Mutations in an antibody Fv against a phage baseplate plug protein

The target is a phage baseplate plug family protein from Hyphomicrobiales, or possibly one domain of it.

Target sequence: MQQILITDAPDQRLSVVMNGQRCTLRMRFNTLADRWFLDLAIDDAPIITGRKMVLNIDLLEPFDLGLGSLFLAAEVEGAQPGRFELPDGSVRLYHATPDEIAAA

Starting Fv, with its heavy chain (HC) and light chain (LC) each numbered sequentially: VH: QVQLVQSGAEVKKPGASVKVSCKASGYTFTSHRINWVRQATGQGLEWMGWIRPGSGNTGYAQKFQGRVTMTRNTSISTAYMELSSLRSEDTAVYYCARLTDDDLTNAYAYWGQGTTVTVSS VL: QSVLTQPPSVSAAPGQKVTISCSGSSSNSFFSIVSWYQQLPGTAPKLLIYDNNKRPSGIPDRFSGSKSGTSATLGITGLQTGDEADYYCGTPVIIALHKMVFGGGTKLTVL

Predicted starting complex, target first:
């Protein structure tokens, strides 16, 4: 399982490899909604747009992509995925491969 | 109003198979996983697996891998759990369950009434 | 092999408060979320608490939940004879969040 590191920017793009596939994550904080949103592209092809980033769910689950799971977890009790809690690591973004899920 | 209605009680001999149905209503059947949980008499709850009705994809607990098959018929909003090579320790109440409506939770808010399966020689 | 440990039974008189504990034991667990279920005799489980401390609609506020680290607690105040049931905690496996693990259950007796 790997942690995906988030920078202190309200709109950012990250290149990650998930289950052997080259992906681009875009995370955008919407001030009116007080929430981060996720976009996902696989080999530059857009797959997910505007997925709400919330704690303790598999953000990829509805899309059935075979990439494993991508989820937020609070490292500080009671922390919520706010504008600064993702960059400061109070809430962390994790990816687990299908093999890691099966072994759990 | 979400409802899960299961098929009636079954009595089986060891080595047989059982297929339990779970008819869903009050929501879009293809939009939510159906989970299967069993409970032996006087015992706790044991997760068996899930099916995603839209795709038909499944995930099984390792304990049941090779013996359980979960299917669905989307035209009648019904999920099925089939358990083969039955043993006496498979005697239990079998439940279907669904997560809350909120896409932000991992809790079973909706349960079927349960299906008693008795395996006796 | 329950990942979650609950006391097998608790008891208290009507009107009293009772708590039921649920402890995680995996050294590889990250922080997880806990749900609580009530099972009255001969019935299906009923969701009482989700997301550690939230109540679904229709659950009275005398039921409460809390979580600290790998330990969670269900609290029941103003205990009633109708609360006599089995109580289960449940948590998704943190790495495989669609997989649910339940505690062994706690029988509440109201004396």
């Amino acid at each position: 399982m790997q942690q995906i590191l988030i920078t202190d920017a309200p709109d950012q793009r990250l290149s990650v490899v998930m289950n052997g596939q080259r992906c681009t994550l875009r995370m955008r904080f919407n001030t009116l909604a007080d929430r981060w949103f996720l976009d996902l592209a696989i080999d530059d092809a857009p797959i997910i747009t505007g997925r709400k980033m919330v704690l303790n769910i598999d953000l990829l689950e509805p899309f059935d992509l075979g990439l494993g799971s991508l989820f937020l977890a609070a490292e500080v009790e009671g922390a919520q995925p706010g504008r600064f809690e993702l960059p400061d690591g109070s809430v962390r973004l994790y990816h687990a491969t299908p093999d890691e899920i099966a072994a759990a | 109003q979400v409802q899960l209605v299961q098929s009636g009680a079954e009595v089986k001999k060891p080595g047989a198979s059982v297929k339990v149905s779970c008819k869903a209503s009050g929501y879009t059947f293809t939009s939510h996983r159906i989970n299967w949980v069993r409970q032996a008499t006087g015992q706790g709850l044991e997760w068996m697996g899930w099916i995603r009705p839209g795709s038909g994809n499944t995930g099984y607990a390792q304990k049941f891998q090779g013996r359980v098959t979960m299917t669905r018929n989307t035209s009648i909003s019904t999920a099925y759990m089939e358990l083969s090579s039955l043993r006496s320790e498979d005697t239990a109440v079998y439940y279907c369950a669904r997560l809350t409506d909120d896409d932000l939770t991992n809790a079973y808010a909706y349960w079927g009434q349960g299906t008693t399966v008795t395996v006796s020689s | 092999q329950s990942v979650l440990t609950q006391p097998p039974s608790v008891s208290a008189a009507p009107g009293q408060k009772v708590t039921i504990s649920c402890s995680g034991s995996s050294s590889n667990s990250f922080f997880s979320i806990v749900s609580w279920y009530q099972q009255l005799p001969g019935t299906a489980p009923k969701l009482l608490i989700y997301d550690n401390n939230k109540r679904p609609s229709g659950i009275p506020d005398r039921f409460s939940g809390s979580k600290s680290g790998t330990s969670a607690t269900l609290g029941i105040t103003g205990l009633q004879t109708g609360d006599e049931a089995d109580y289960y905690c449940g948590t998704p496996v943190i790495i495989a969040l669609h997989k649910m693990v339940f505690g062994g259950g706690t029988k509440l007796t109201v004396l």

All structures here are computer models, and every effect on binding is predicted from them rather than measured.

The first mutant puts aspartate in place of HC Leu104 and tryptophan in place of LC Ile94, and computed binding goes up sharply. In CDR-H3, the leucine lies against target Val54, whereas the aspartate meets target Ile57. In CDR-L3, the isoleucine touches only target Phe71, while the tryptophan also reaches Met1, Ala73 and Tyr94. A broad ring plausibly suits this largely nonpolar patch, but the mutations arrive together, so neither can take the credit alone. Both are kept, and this mutant becomes the working design.

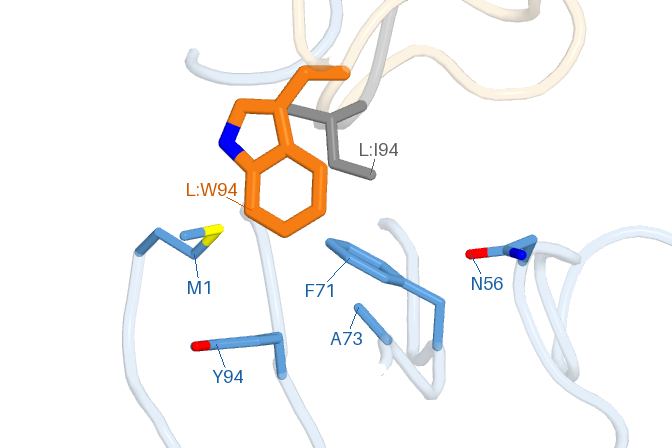
Tryptophan in place of LC Ile94, with the old side chain gray, the new one orange, and target Met1, Asn56, Phe71, Ala73 and Tyr94 blue. Here and below, any dashes link polar atoms that lie close in one sampled model; the description keeps to bonds found in a majority of the models.

With tryptophan in place of LC Ile95, computed binding goes far down. This CDR-L3 isoleucine nestles among target Met1, Ile101 and Ala104. Tryptophan keeps those partners and adds target Phe71 and Ala96, but the Fv shifts. The salt bridge from HC Arg33 to target Glu61 disappears, as do hydrogen bonds from HC Asn57 and HC Asn106. The ring seems to fit only by displacing the binder, at a cost that new contacts elsewhere do not repay. Isoleucine stays.

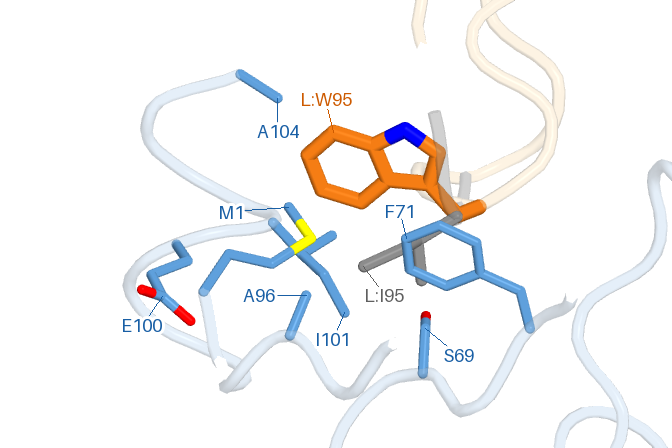
Tryptophan in place of LC Ile95 near target Met1, Phe71, Ala96, Ile101 and Ala104, with the old binder laid onto the new pose.

Tyrosine in place of HC Arg52 sends computed binding down. From CDR-H2, the arginine rests against target Glu61 and Pro62 and forms a salt bridge with the glutamate. Tyrosine only leans on target Asp64. Losing a positive charge beside two acidic residues is the likely cost, and the working design keeps arginine.

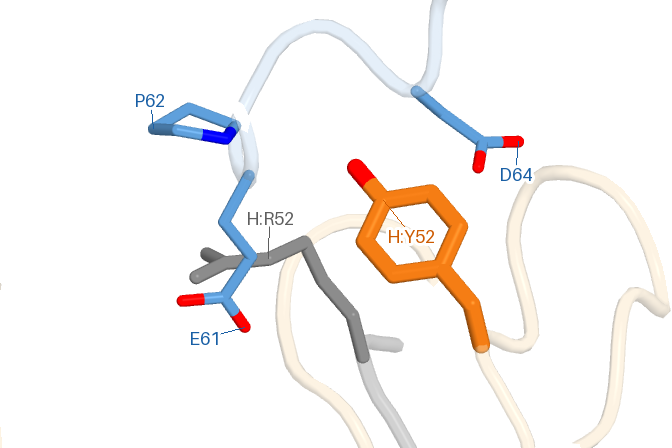
Tyrosine in place of HC Arg52, with target Glu61, Pro62 and Asp64.

Glutamine in place of HC Arg33, in CDR-H1, also lowers computed binding. The salt bridge to target Glu61 becomes a hydrogen bond. A neutral amide can still reach the carboxylate but cannot balance its charge, which suggests that charge matters here. This arginine is retained too.

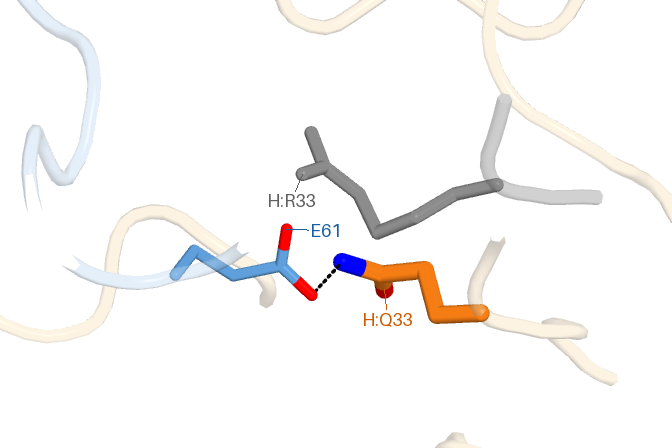
Glutamine in place of HC Arg33, beside target Glu61.

The next mutant has isoleucine in place of LC Phe30, and computed binding is about the same. Neither side chain makes a lasting contact with the target from this CDR-L1 position, so there is apparently little to gain or lose. Phenylalanine remains.

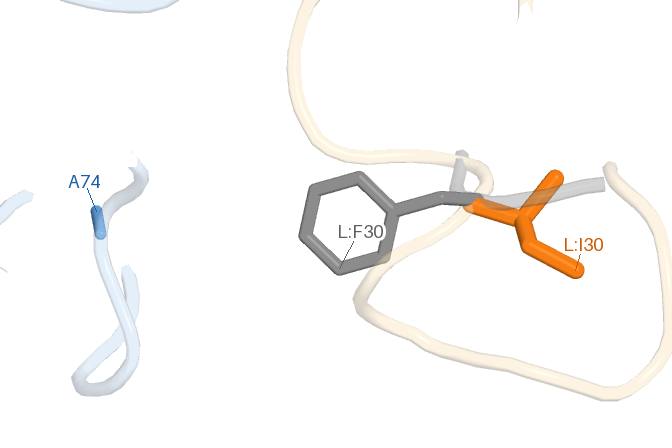
Isoleucine in place of LC Phe30, with target Ala74.

When leucine goes in place of LC Lys99, computed binding drops steeply. The CDR-L3 lysine donates a hydrogen bond to the backbone of target Ala104, where the modelled chain ends. Leucine has no side-chain donor and finds no stable partner, and LC Trp94 also loses touch with target Ala73. The lysine may therefore help hold the whole loop in position, and it is kept.

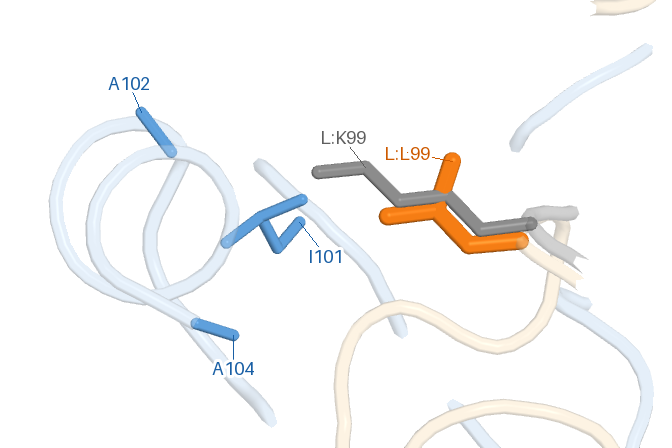
Leucine in place of LC Lys99, near target Ile101, Ala102 and Ala104.

Leucine in place of LC Phe30 leaves computed binding essentially level. Where phenylalanine has no consistent contact, leucine just grazes target Ala74. Like the isoleucine result, this points to a tolerant position on the rim of the interface. The working design is unchanged.

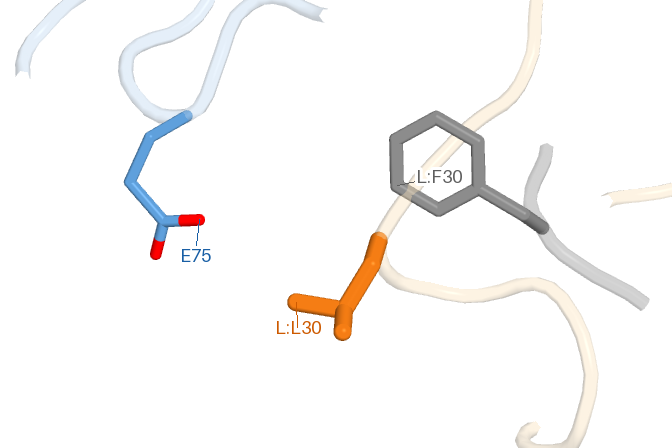
Leucine in place of LC Phe30 near target Glu75, with the old binder superimposed on the new pose.

With methionine in place of HC Asp104, computed binding hardly moves. The aspartate's contact with target Ile57 gives way to packing against Lys52 and Val54, and HC Arg52 gains hydrogen bonds to the target backbone. This surface offers both charged and nonpolar groups, which may be why such different side chains fare alike. Aspartate stays.

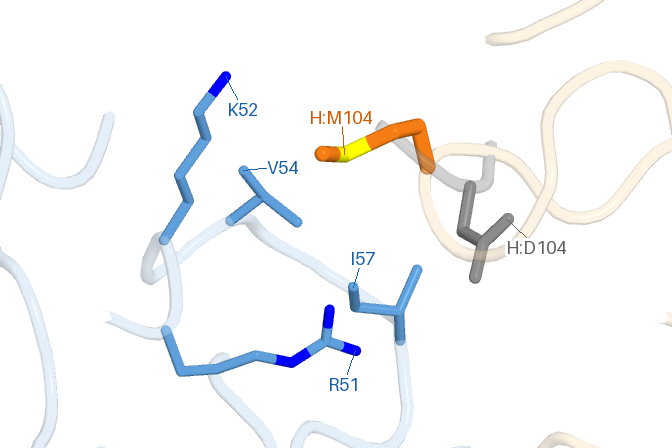
Methionine in place of HC Asp104, among target Arg51, Lys52, Val54 and Ile57.

Putting phenylalanine in place of LC Ala96 brings computed binding down. The CDR-L3 alanine brushes target Ile101 and Ala104, yet the much larger ring makes no lasting contact. Instead the Fv moves, LC Trp94 parts from target Tyr94, and HC Asp103 comes close to the like charge of target Glu61. As at LC position 95, there seems to be little room for bulk, and alanine is retained.

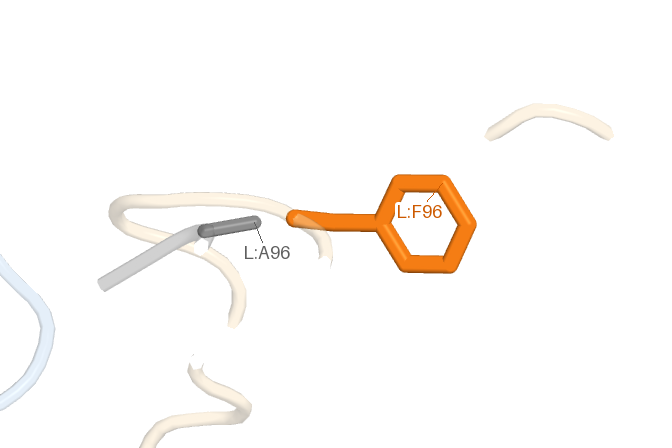
Phenylalanine in place of LC Ala96, with the old binder laid onto the new pose and no target residue near enough to draw.

Valine in place of HC Asn106 makes little difference to computed binding. The CDR-H3 asparagine forms a hydrogen bond to the backbone of target Asn56, while valine only skims target Ile57. A salt bridge from LC Lys67 to target Glu77 is lost as well. Such polar contacts may be worth little when water can replace them. The mutation is not carried forward.

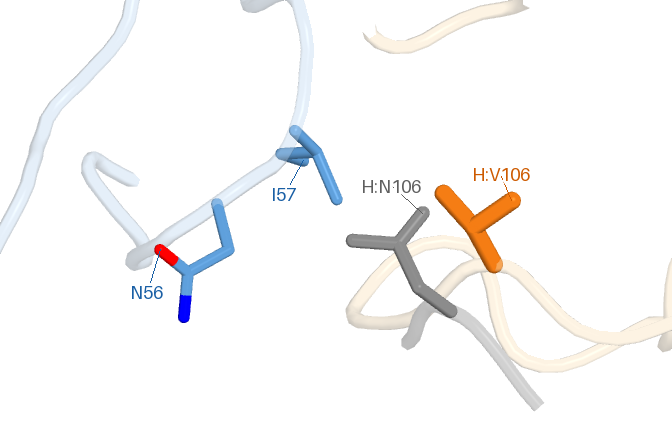
Valine in place of HC Asn106, with target Asn56 and Ile57.

With aspartate in place of HC Trp50, computed binding goes up. The CDR-H2 tryptophan makes only glancing contact with target Glu61, and the aspartate has no regular target partner, so the effect is probably indirect. Nearby, HC Arg52 gains a salt bridge to target Asp64 and a hydrogen bond to the Glu61 backbone, although HC Asn57 loses its bond to Asp64. Removing the large ring may let the arginine settle between both acids. HC Asp50 joins the working design.

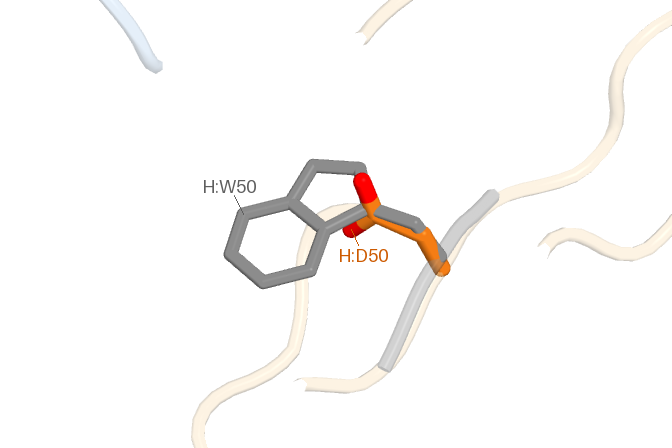
Aspartate in place of HC Trp50, with the old binder superimposed on the new pose and no target residue close enough to show.

The next mutant combines tyrosine in place of HC Ser55 with glutamate in place of HC Asp103, and computed binding falls. In CDR-H2, the serine's hydrogen bond to target Asp64 is replaced by ring packing. In CDR-H3, either acid forms a salt bridge with target Arg51. The lost hydrogen bond is a plausible cause, but the two effects cannot be separated. Neither mutation is kept.

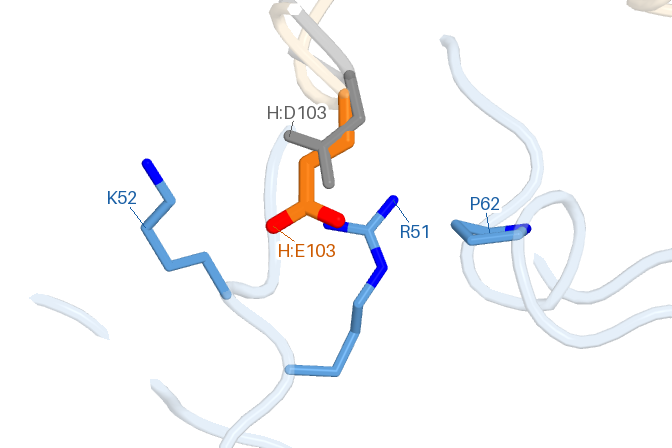
Glutamate in place of HC Asp103, with target Arg51, Lys52 and Pro62.

Phenylalanine in place of HC Asp103 raises computed binding. The aspartate's salt bridge to target Arg51 is gone, but the new residue bonds to that arginine through its backbone and lays its ring against target Glu61 and Pro62. Aromatic rings often pack well on proline, and removing a negative charge near Glu61 may also help. Together these apparently outweigh the salt bridge, and the working design takes on HC Phe103.

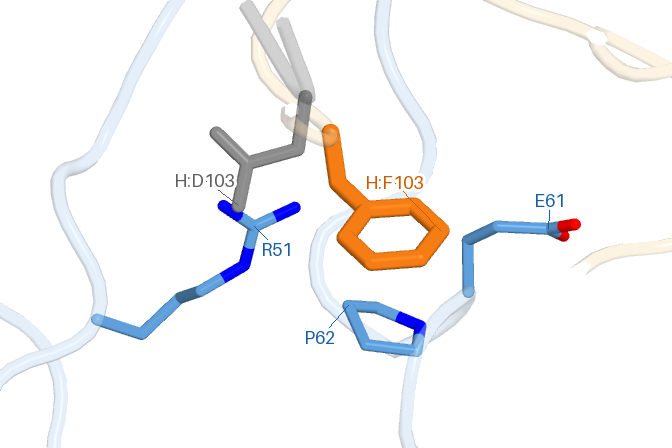
Phenylalanine in place of HC Asp103, with target Arg51, Glu61 and Pro62.

With asparagine in place of HC Arg33, computed binding goes down a long way. A hydrogen bond replaces the arginine's packing and salt bridge with target Glu61. HC Phe103 also loses its contact with that glutamate, and LC Ile95 its backbone bond to target Ser69. Both neutral amides tried here fall short, strengthening the case for a long, positive side chain. Arginine stays.

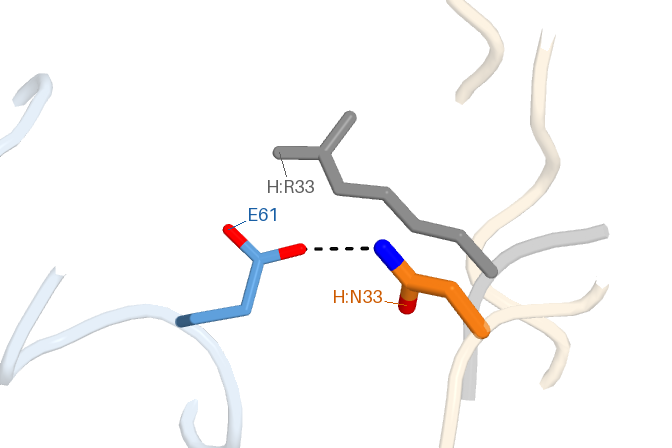
Asparagine in place of HC Arg33, beside target Glu61.

Proline in place of LC Trp94 leaves computed binding about where it is. The tryptophan's packing against target Met1, Phe71, Ala73 and Tyr94 vanishes, and proline merely grazes target Ala104. Other residues may compensate, since LC Phe30 now reaches target Ala73, LC Ile95 target Ala104, and LC Leu97 target Asn56. Even so, the contacts do not fully explain the result, which cautions against crediting the first mutant's gain to tryptophan alone. The working design keeps tryptophan.

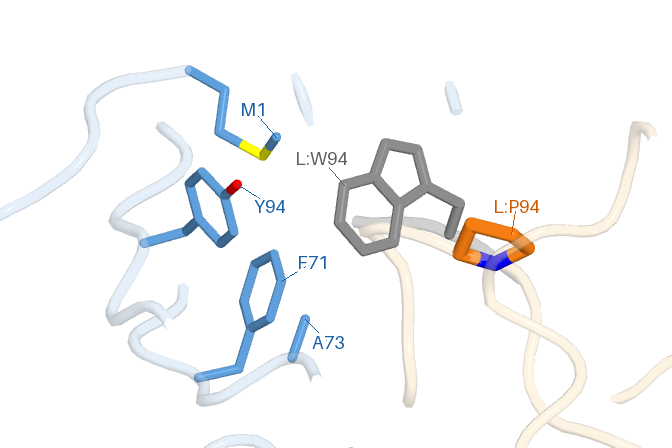
Proline in place of LC Trp94, with target Met1, Phe71, Ala73 and Tyr94.

When lysine stands in place of HC Arg52, computed binding holds steady. Arginine forms salt bridges with both target Glu61 and Asp64, while lysine keeps the one to Asp64 and the hydrogen bond to the Glu61 backbone. Set beside the earlier tyrosine mutant, this suggests that positive charge matters more here than the group carrying it. Arginine is retained.

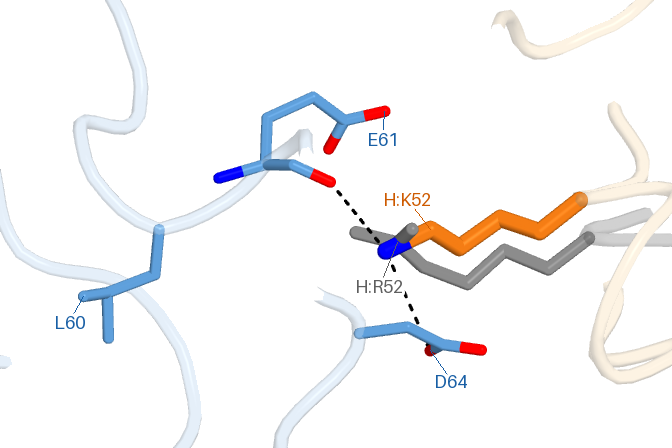
Lysine in place of HC Arg52, with target Leu60, Glu61 and Asp64.

The best design overall has aspartate in place of HC Trp50, phenylalanine in place of HC Asp103, aspartate in place of HC Leu104 and tryptophan in place of LC Ile94. Its computed binding is far above that of the starting Fv, and its interface is predicted with confidence.

Its sequence: VH: QVQLVQSGAEVKKPGASVKVSCKASGYTFTSHRINWVRQATGQGLEWMGDIRPGSGNTGYAQKFQGRVTMTRNTSISTAYMELSSLRSEDTAVYYCARLTDDFDTNAYAYWGQGTTVTVSS VL: QSVLTQPPSVSAAPGQKVTISCSGSSSNSFFSIVSWYQQLPGTAPKLLIYDNNKRPSGIPDRFSGSKSGTSATLGITGLQTGDEADYYCGTPVWIALHKMVFGGGTKLTVL

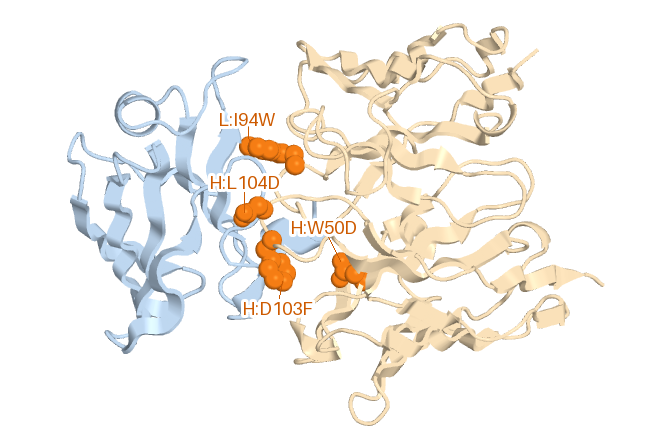
The whole final complex, with the target pale blue, the binder pale orange and the side chains that differ from the start as orange spheres.

Against this target, the predictions favor positive charge facing the acidic pair Glu61 and Asp64: arginine at HC 33, and arginine or lysine at HC 52. The neutral replacements tried at these positions all lower computed binding. Around them, the models prefer aspartate to tryptophan at HC 50, and phenylalanine to aspartate at HC 103, where the ring covers target Glu61 and Pro62. HC Ser55 adds a hydrogen bond to target Asp64, though its worth is not tested alone. HC Asp104 pairs with target Arg51 and Lys52 in the final model, but methionine does about as well in an earlier background.

On the light chain, the predictions favor a CDR-L3 that fits the target's nonpolar surface around Met1, Phe71 and Ile101, with isoleucine at LC 95, a small alanine at LC 96, and lysine at LC 99 bonding to the target backbone. Large aromatic rings at LC 95 or 96 are best avoided, as is leucine at LC 99. Tryptophan at LC 94 packs broadly, yet proline serves about equally, and LC 30 and HC 106 also tolerate the mutations tried.